Mutations at the interface of a minibinder and a MarR family regulator

Target, a MarR family transcriptional regulator from an unclassified Limnohabitans: MIADQHKIMARLVELSHWEWANLPLLKTVVGRHVYFSIVHDAIFHASGPTDRSLKQVLNHPEYTDRAVRMKLREMEDEGLITRVYNEKDKRARQIVPTAKLLDLMAKHAENTQKMLEKDFIILERQS

Starting binder, 63 residues: QLSFLGQLIINNAEMVVDAVGGKEAEEIAKEVKDAVEKAGDDKEALSKIAKTVADETKKLKEQ

Predicted complex (target, then binder):
């Protein structure tokens, strides 16, 4: 019987393989950073005012602004994001996920849930 | 009960309202919320709503 931690790590490996095969954005380190930054913003945007705008989340010390901007342009060209004029900061446009990206996020979450809930060994808890 | 995709669509519409502002954007976000709640977990209906939001978002600032 595989220990729970072995199962968890095995599912993470399976998830990583699925992500690699189905989410081309996640094949690069910059792509993963940008994608999960947008996911974070999409999930927590309705949580109220915060200092952590998407622009601030994308500003990571390990990536140059050029690398991030190139990835964002690539995503825009692939129809994953669009830019909307921001009335509060007229020098910048708000990055808005398209329907295509929202669908990818939903499929990503669904597959992750399936893999995490698909334990082949049922754990019996004697609380 | 809202699916994860439905919640993303509503949040996305609210993000546009925060950026664009105005009565027209607010009315669109309200219509989106109502439509998503009606669609429930119907993925096909939700996908159509998400495409409509994207199209309307594009129009709000290109004209």
């Amino acid at each position: 019987m595989i220990a729970d931690q072995h199962k968890i790590m095995a599912r993470l490996v399976e998830l990583s393989h699925w992500e690699w095969a189905n989410l081309p954005l996640l094949k690069t380190v910059v792509g993963r950073h940008v994608y999960f930054s947008i996911v974070h913003d999409a999930i927590f945007h309705a949580s109220g005012p915060t200092d952590r705008s998407l622009k601030q989340v994308l500003n990571h010390p390990e990536y140059t602004d050029r690398a991030v901007r190139m990835k964002l342009r690539e995503m825009e060209d692939e129809g994953l994001i669009t830019r909307v004029y921001n009335e509060k900061d007229k020098r910048a446009r708000q990055i808005v996920p398209t329907a295509k990206l929202l669908d990818l996020m939903a499929k990503h979450a669904e597959n992750t849930q399936k893999m995490l809930e698909k334990d082949f060994i049922i754990l019996e808890r004697q609380s | 009960q809202l699916s994860f995709l439905g919640q993303l669509i509503i949040n996305n519409a609210e993000m546009v309202v925060d950026a664009v502002g105005g009565k027209e954007a607010e009315e669109i976000a309200k219509e989106v919320k109502d439509a998503v709640e009606k669609a429930g977990d119907d993925k096909e209906a939700l996908s159509k709503i998400a495409k409509t939001v994207a199209d309307e978002t594009k129009k709000l600032k290109e004209q």

The binder's first helix lies across target helix residues A42, L102, M105, A106 and A109, and continues toward loop residue H45 and strand residues Q94 and V96. Its third helix meets target A99 and E110. The structures and all effects on binding described here come from calculation, with no experiment behind them. Each design mutates the template, meaning the best binder so far, and is compared with it.

The first design is E44A+E56D, which changes two third-helix glutamates that have no lasting contact with the target. Predicted binding is essentially unchanged. Neither replacement engages the target, and the starting binder remains the template.

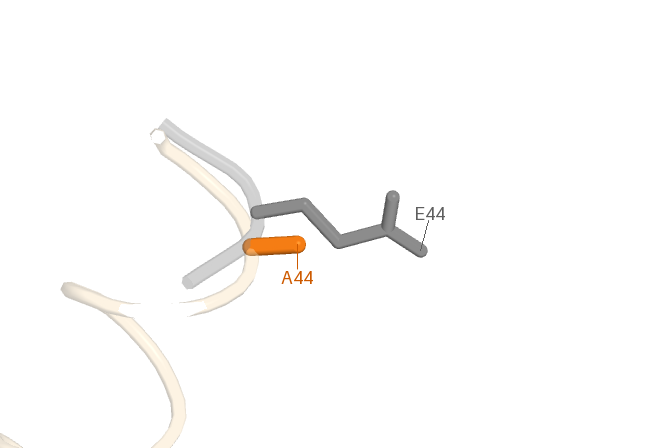
E44A, with no target residue near enough to draw; close-ups show the old side chain in gray, the new one in orange and target residues in blue. Each close-up shows one of several predicted models, with close polar atoms joined by dashes; the text goes by what most predictions agree on, which may be fewer bonds.

L5I alters a first-helix leucine that rests against target L102 and A106. The design is predicted to bind more weakly, and the calculation finds no reliable placement for it. Isoleucine is just as hydrophobic but branches nearer the backbone, so it may fit this surface, or the binder's own helix, less well.

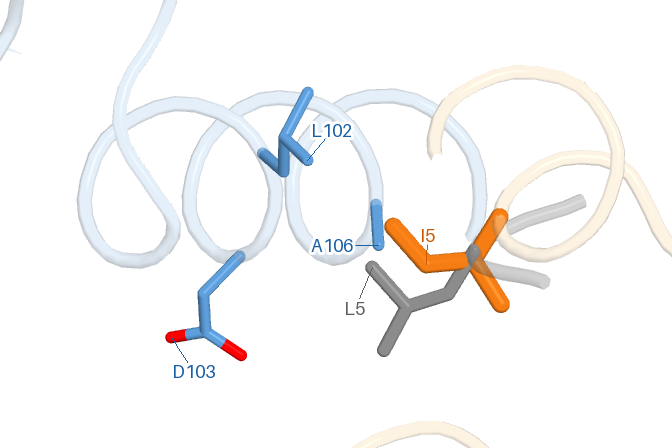
L5I beside target L102, D103 and A106.

E62A removes a charge near the binder's C terminus, where the glutamate makes no steady target contact. The predicted effect is neutral, and the mutation is not kept. The alanine is also uninvolved, although elsewhere binder F4 reaches target I43, binder N11 meets target A46, and binder K61 hydrogen-bonds to the target R83 backbone.

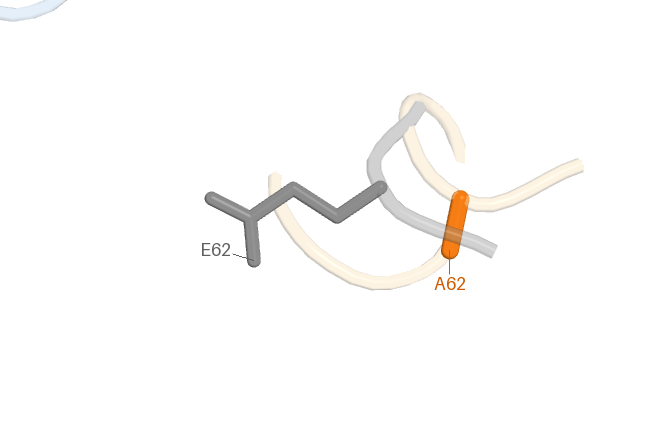
E62A, with no target residue close enough to show.

V20F+K61Y introduces two aromatic rings. First-helix V20 only grazes target V84, Y85 and E87, and third-helix K61 has no regular partner in the template. The calculation disfavors the pair and cannot settle on a pose. Either ring might crowd this edge of the site, but their effects cannot be separated.

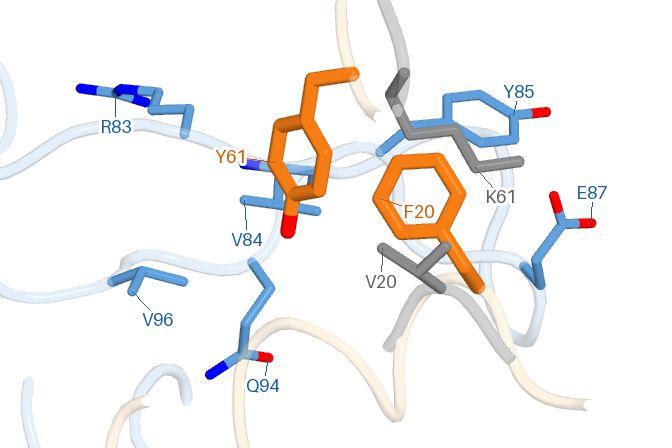
V20F+K61Y laid onto the template's pose, with target R83, V84, Y85, E87, Q94 and V96.

K43T+A50N changes the third helix, where K43 forms a salt bridge with target E110 and A50 sits against target A99. Predicted binding stays about level. T43 loses the bridge, while N50 packs against target A99 and L102 and hydrogen-bonds to D103 and the A99 backbone. The first helix also gains and loses some packing. These changes may cancel, or may each matter little, and the template stands.

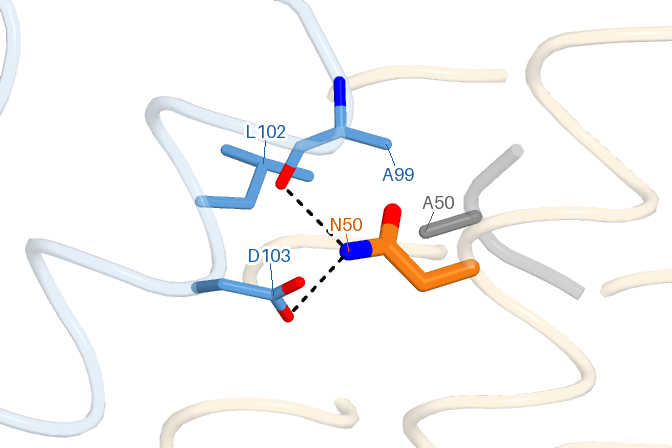
A50N with target A99, L102 and D103.

In L8A+A19E, both mutations fall on the first helix. L8 nestles among target A42, L102 and M105, while A19 touches target Q94 and shares a backbone hydrogen bond with E87. The predicted effect is negative, with no dependable model of the complex. Alanine would leave hydrophobic space unfilled, and glutamate would put a longer, charged group near the target's strands; either could be responsible.

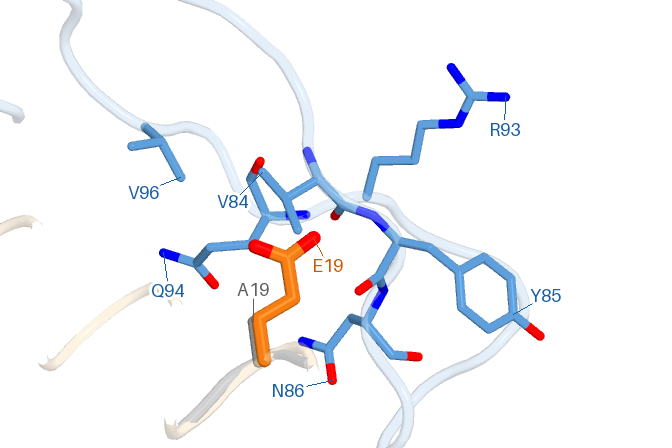
A19E laid onto the template's pose, with target V84, Y85, N86, R93, Q94 and V96.

F4Y+M15E makes two first-helix contacts more polar. F4 lies on target A106 and A109, and M15 on target H45, Q94 and V96. This binder is predicted to bind more weakly, and its position on the target is uncertain. Burying the tyrosine hydroxyl could be costly, as could bringing a glutamate near target D41.

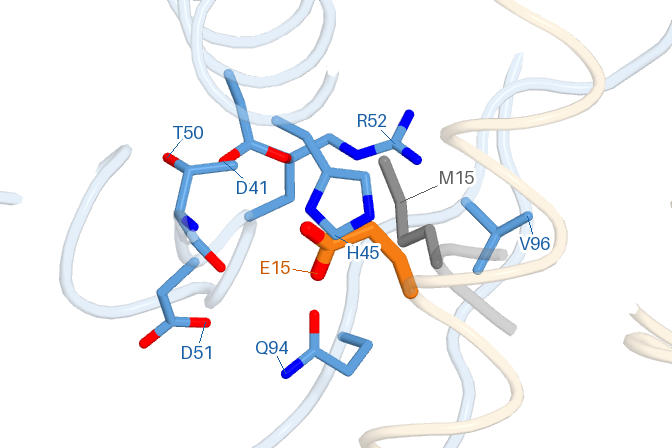
M15E among target D41, H45, T50, D51, R52, Q94 and V96.

L5A+M15W shrinks the leucine on target L102 and A106 and enlarges the methionine on target H45, Q94 and V96. The combination is disfavored by the calculation, which yields no trustworthy pose. Lost packing at position 5 would agree with the L5I result, though the rigid tryptophan may also be too large.

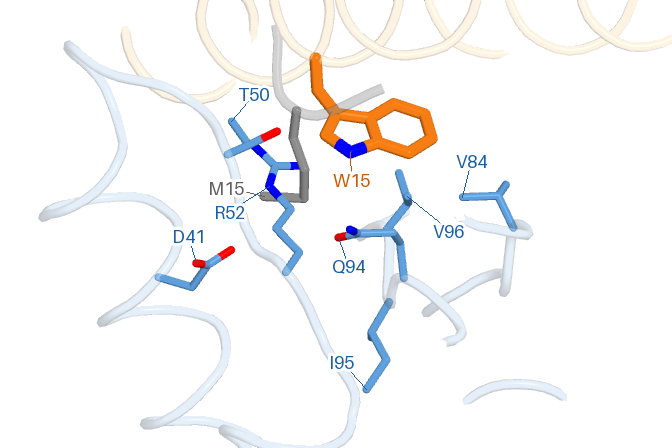
M15W with target D41, T50, R52, V84, Q94, I95 and V96.

K43Y replaces the lysine that pairs with target E110, this time alone. The calculation rates it about equal to the template, though without a convincing pose. Tyrosine cannot form a salt bridge, so the result suggests, tentatively, that the bridge contributes little. The lysine stays.

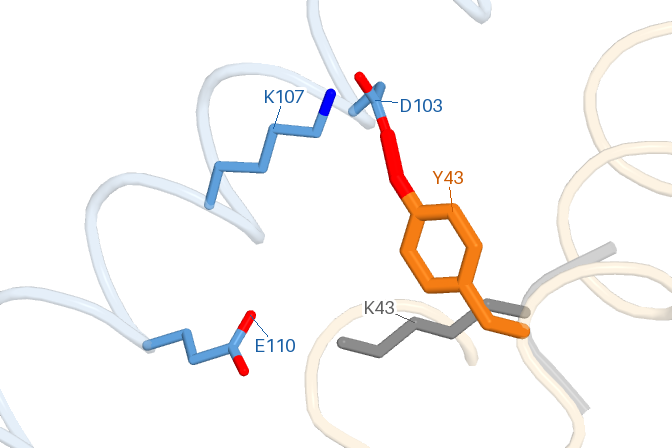
K43Y near target D103, K107 and E110.

F4N+K43R swaps the ring on target A106 and A109 for a small amide, and the lysine facing target E110 for arginine. Weaker binding is predicted, and no clear arrangement of the complex emerges. Arginine preserves the charge and position 43 has seemed tolerant, so losing the hydrophobic ring is the likelier cause, though it is not tested alone.

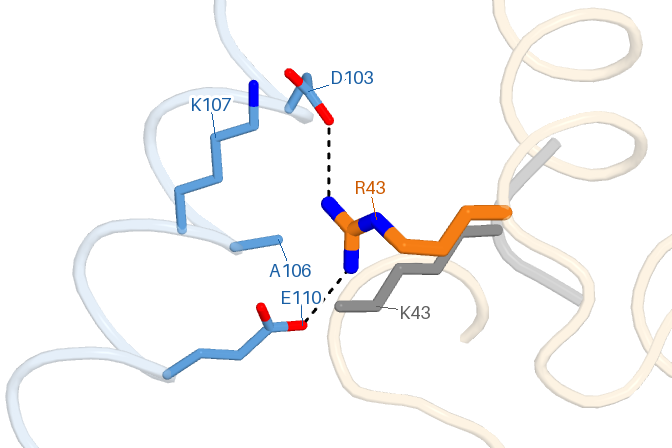
K43R beside target D103, A106, K107 and E110.

V16L+K43F lengthens the first-helix valine that touches target V96 and removes the salt bridge to target E110. The predicted effect is negative, and the pose is unresolved. Since the similar K43Y is roughly neutral, suspicion falls on leucine being too long for its place against the strand, but phenylalanine is not ruled out.

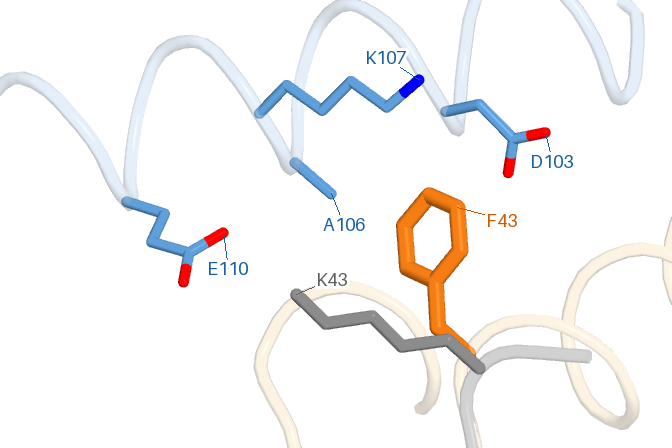
K43F with target D103, A106, K107 and E110.

A54D changes a third-helix alanine that just brushes target A99. The design is predicted to bind much more tightly and becomes the template. D54 packs against target T98 and A99 and hydrogen-bonds to the A99 backbone. A99 lies where a loop turns into a helix, and exposed backbone NH groups at such places suit a carboxylate, which plausibly explains the gain. Binder F4 and A19 also pick up packing on target I43 and V84, respectively.

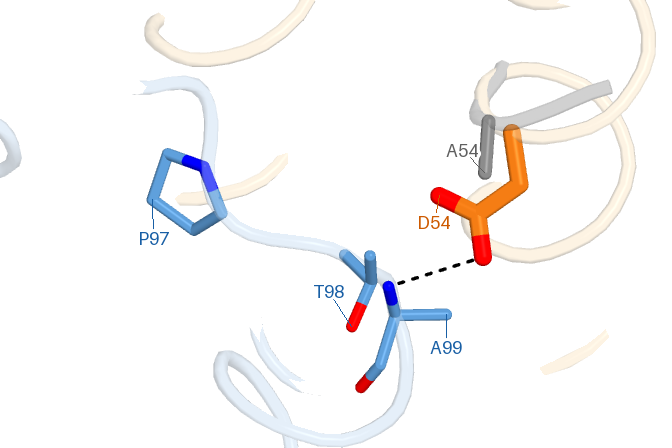
A54D next to target P97, T98 and A99.

V20A+D54S shortens both the valine skimming target V84 and E87 and the aspartate bonded to target A99. The calculation disfavors this design, so D54 and V20 stay. S54 makes only glancing contact with target T98 and A99, and A20 with E87. Binder K61 also trades a hydrogen bond to target T82 for packing. Serine, like alanine, probably lacks the reach and charge for the backbone bond, although V20A may share the cost.

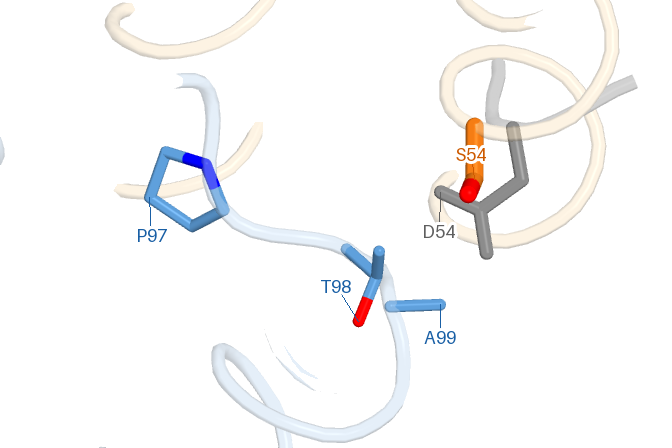
D54S alongside target P97, T98 and A99.

L8F puts a ring in place of the leucine seated among target A42, L102 and M105. Binding is predicted to be far weaker. F8 contacts target I43, M105 and A106 instead, losing A42 and L102, and binder F4 loses its contact with I43. The ring apparently cannot occupy the leucine's space and disturbs the neighboring packing.

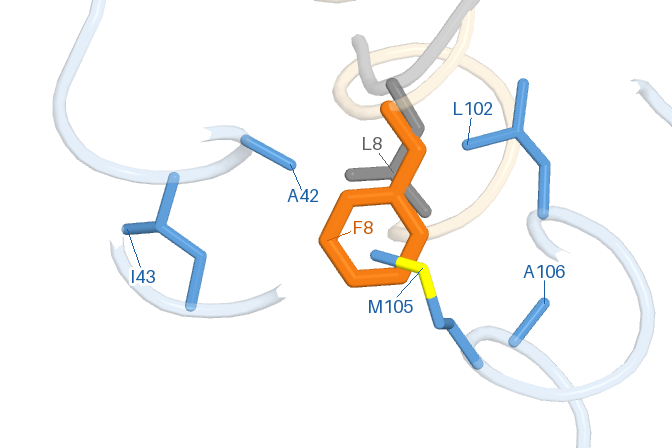
L8F among target A42, I43, L102, M105 and A106.

N12A+M15Q alters the middle of the first helix. N12 hydrogen-bonds to the target P97 backbone and touches L102, while M15 in this template packs against target H45 and P97. The predicted effect is positive, and both mutations enter the template. A12 hardly touches target V96, P97 and L102, whereas Q15 meets target R52 and hydrogen-bonds to D41 and the I95 backbone. The gain could come from these bonds or from removing a polar group from largely nonpolar surroundings at position 12.

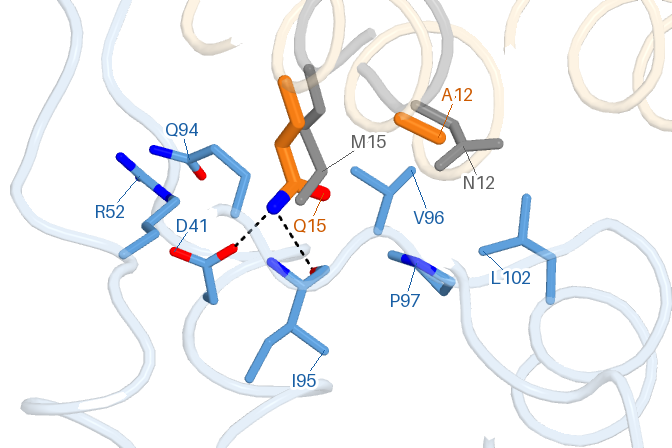
N12A+M15Q with target D41, R52, Q94, I95, V96, P97 and L102.

Q15M+E56D gives up the glutamine's contacts with target D41, R52 and I95, and shortens a third-helix glutamate that has no steady target partner. This design is predicted to bind more tightly and takes over as template. M15 now packs against target D41, A42, H45, Q94 and V96, binder K61 regains its hydrogen bond to target T82, and D56 stays uninvolved. Since E56D was part of a neutral pair earlier, methionine probably supplies the gain. That in turn points to N12A as the useful half of the previous design, perhaps by making room for closer packing, although N12A is never tested alone.

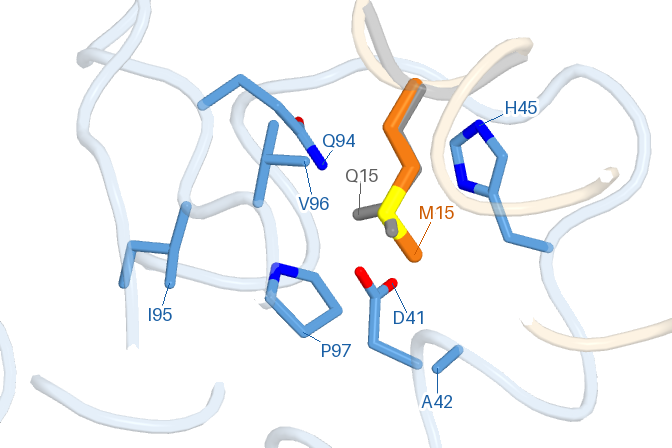
Q15M with target D41, A42, H45, Q94, I95, V96 and P97.

K61R replaces a lysine that now hydrogen-bonds to target T82 and the R83 backbone and rests on V84. The calculation shows no real preference, and lysine is retained. R61 packs against target T82 and V84 without the hydrogen bonds, suggesting that those bonds are not essential.

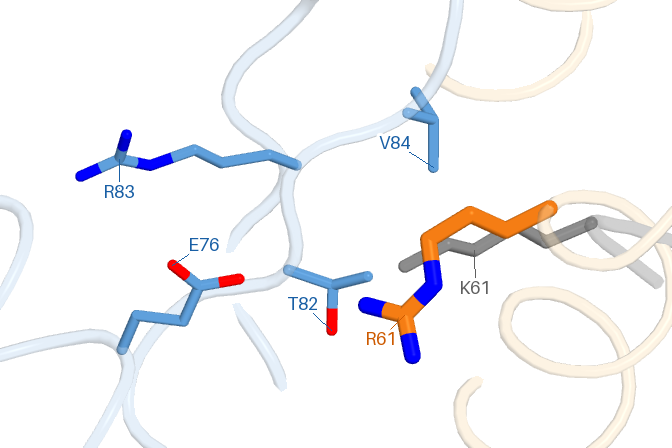
K61R near target E76, T82, R83 and V84.

The best design overall is the template left by Q15M+E56D, which differs from the start by N12A+A54D+E56D. It is predicted to bind far more tightly than the starting binder, and its interface is modelled with confidence.

Final binder: QLSFLGQLIINAAEMVVDAVGGKEAEEIAKEVKDAVEKAGDDKEALSKIAKTVDDDTKKLKEQ

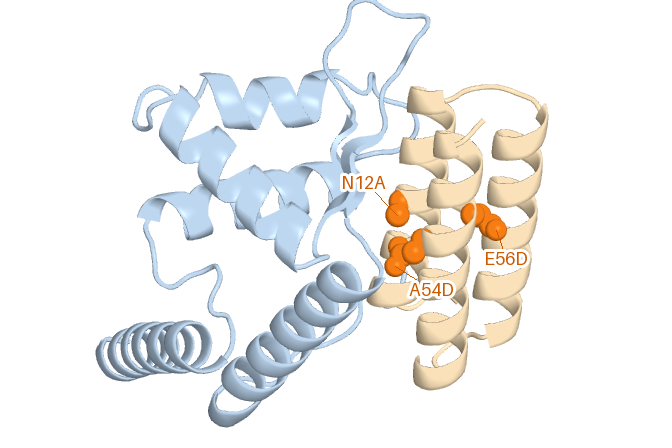
The final complex, with the target in pale blue, the binder in pale orange and side chains that differ from the start as orange spheres.

Against this target, the predictions favor closely fitted hydrophobic side chains on the binder's first helix: F4 on target I43, A106 and A109, L5 on L102 and A106, and L8 among A42, L102 and M105. The evidence is clearest for the leucines, where isoleucine at 5 and phenylalanine at 8 are each disfavored alone. Farther along, they favor alanine at 12 together with a flexible, uncharged methionine at 15 that reaches target H45, Q94 and V96. Binder N11 and D18 hydrogen-bond to the target A42 backbone and H45, but are never varied.

On the third helix, the strongest predicted preference is for aspartate at 54, bonded to the backbone of target A99. Binder positions 44, 56 and 62 seem to matter little, the salt bridge from 43 to target E110 may be dispensable, and 61 accepts lysine or arginine. The predictions also advise against polar residues at 4, alanine at 5 or 8, glutamate or tryptophan at 15, larger side chains at 16, 19 or 20, and serine at 54, although each of these warnings rests on designs with paired mutations.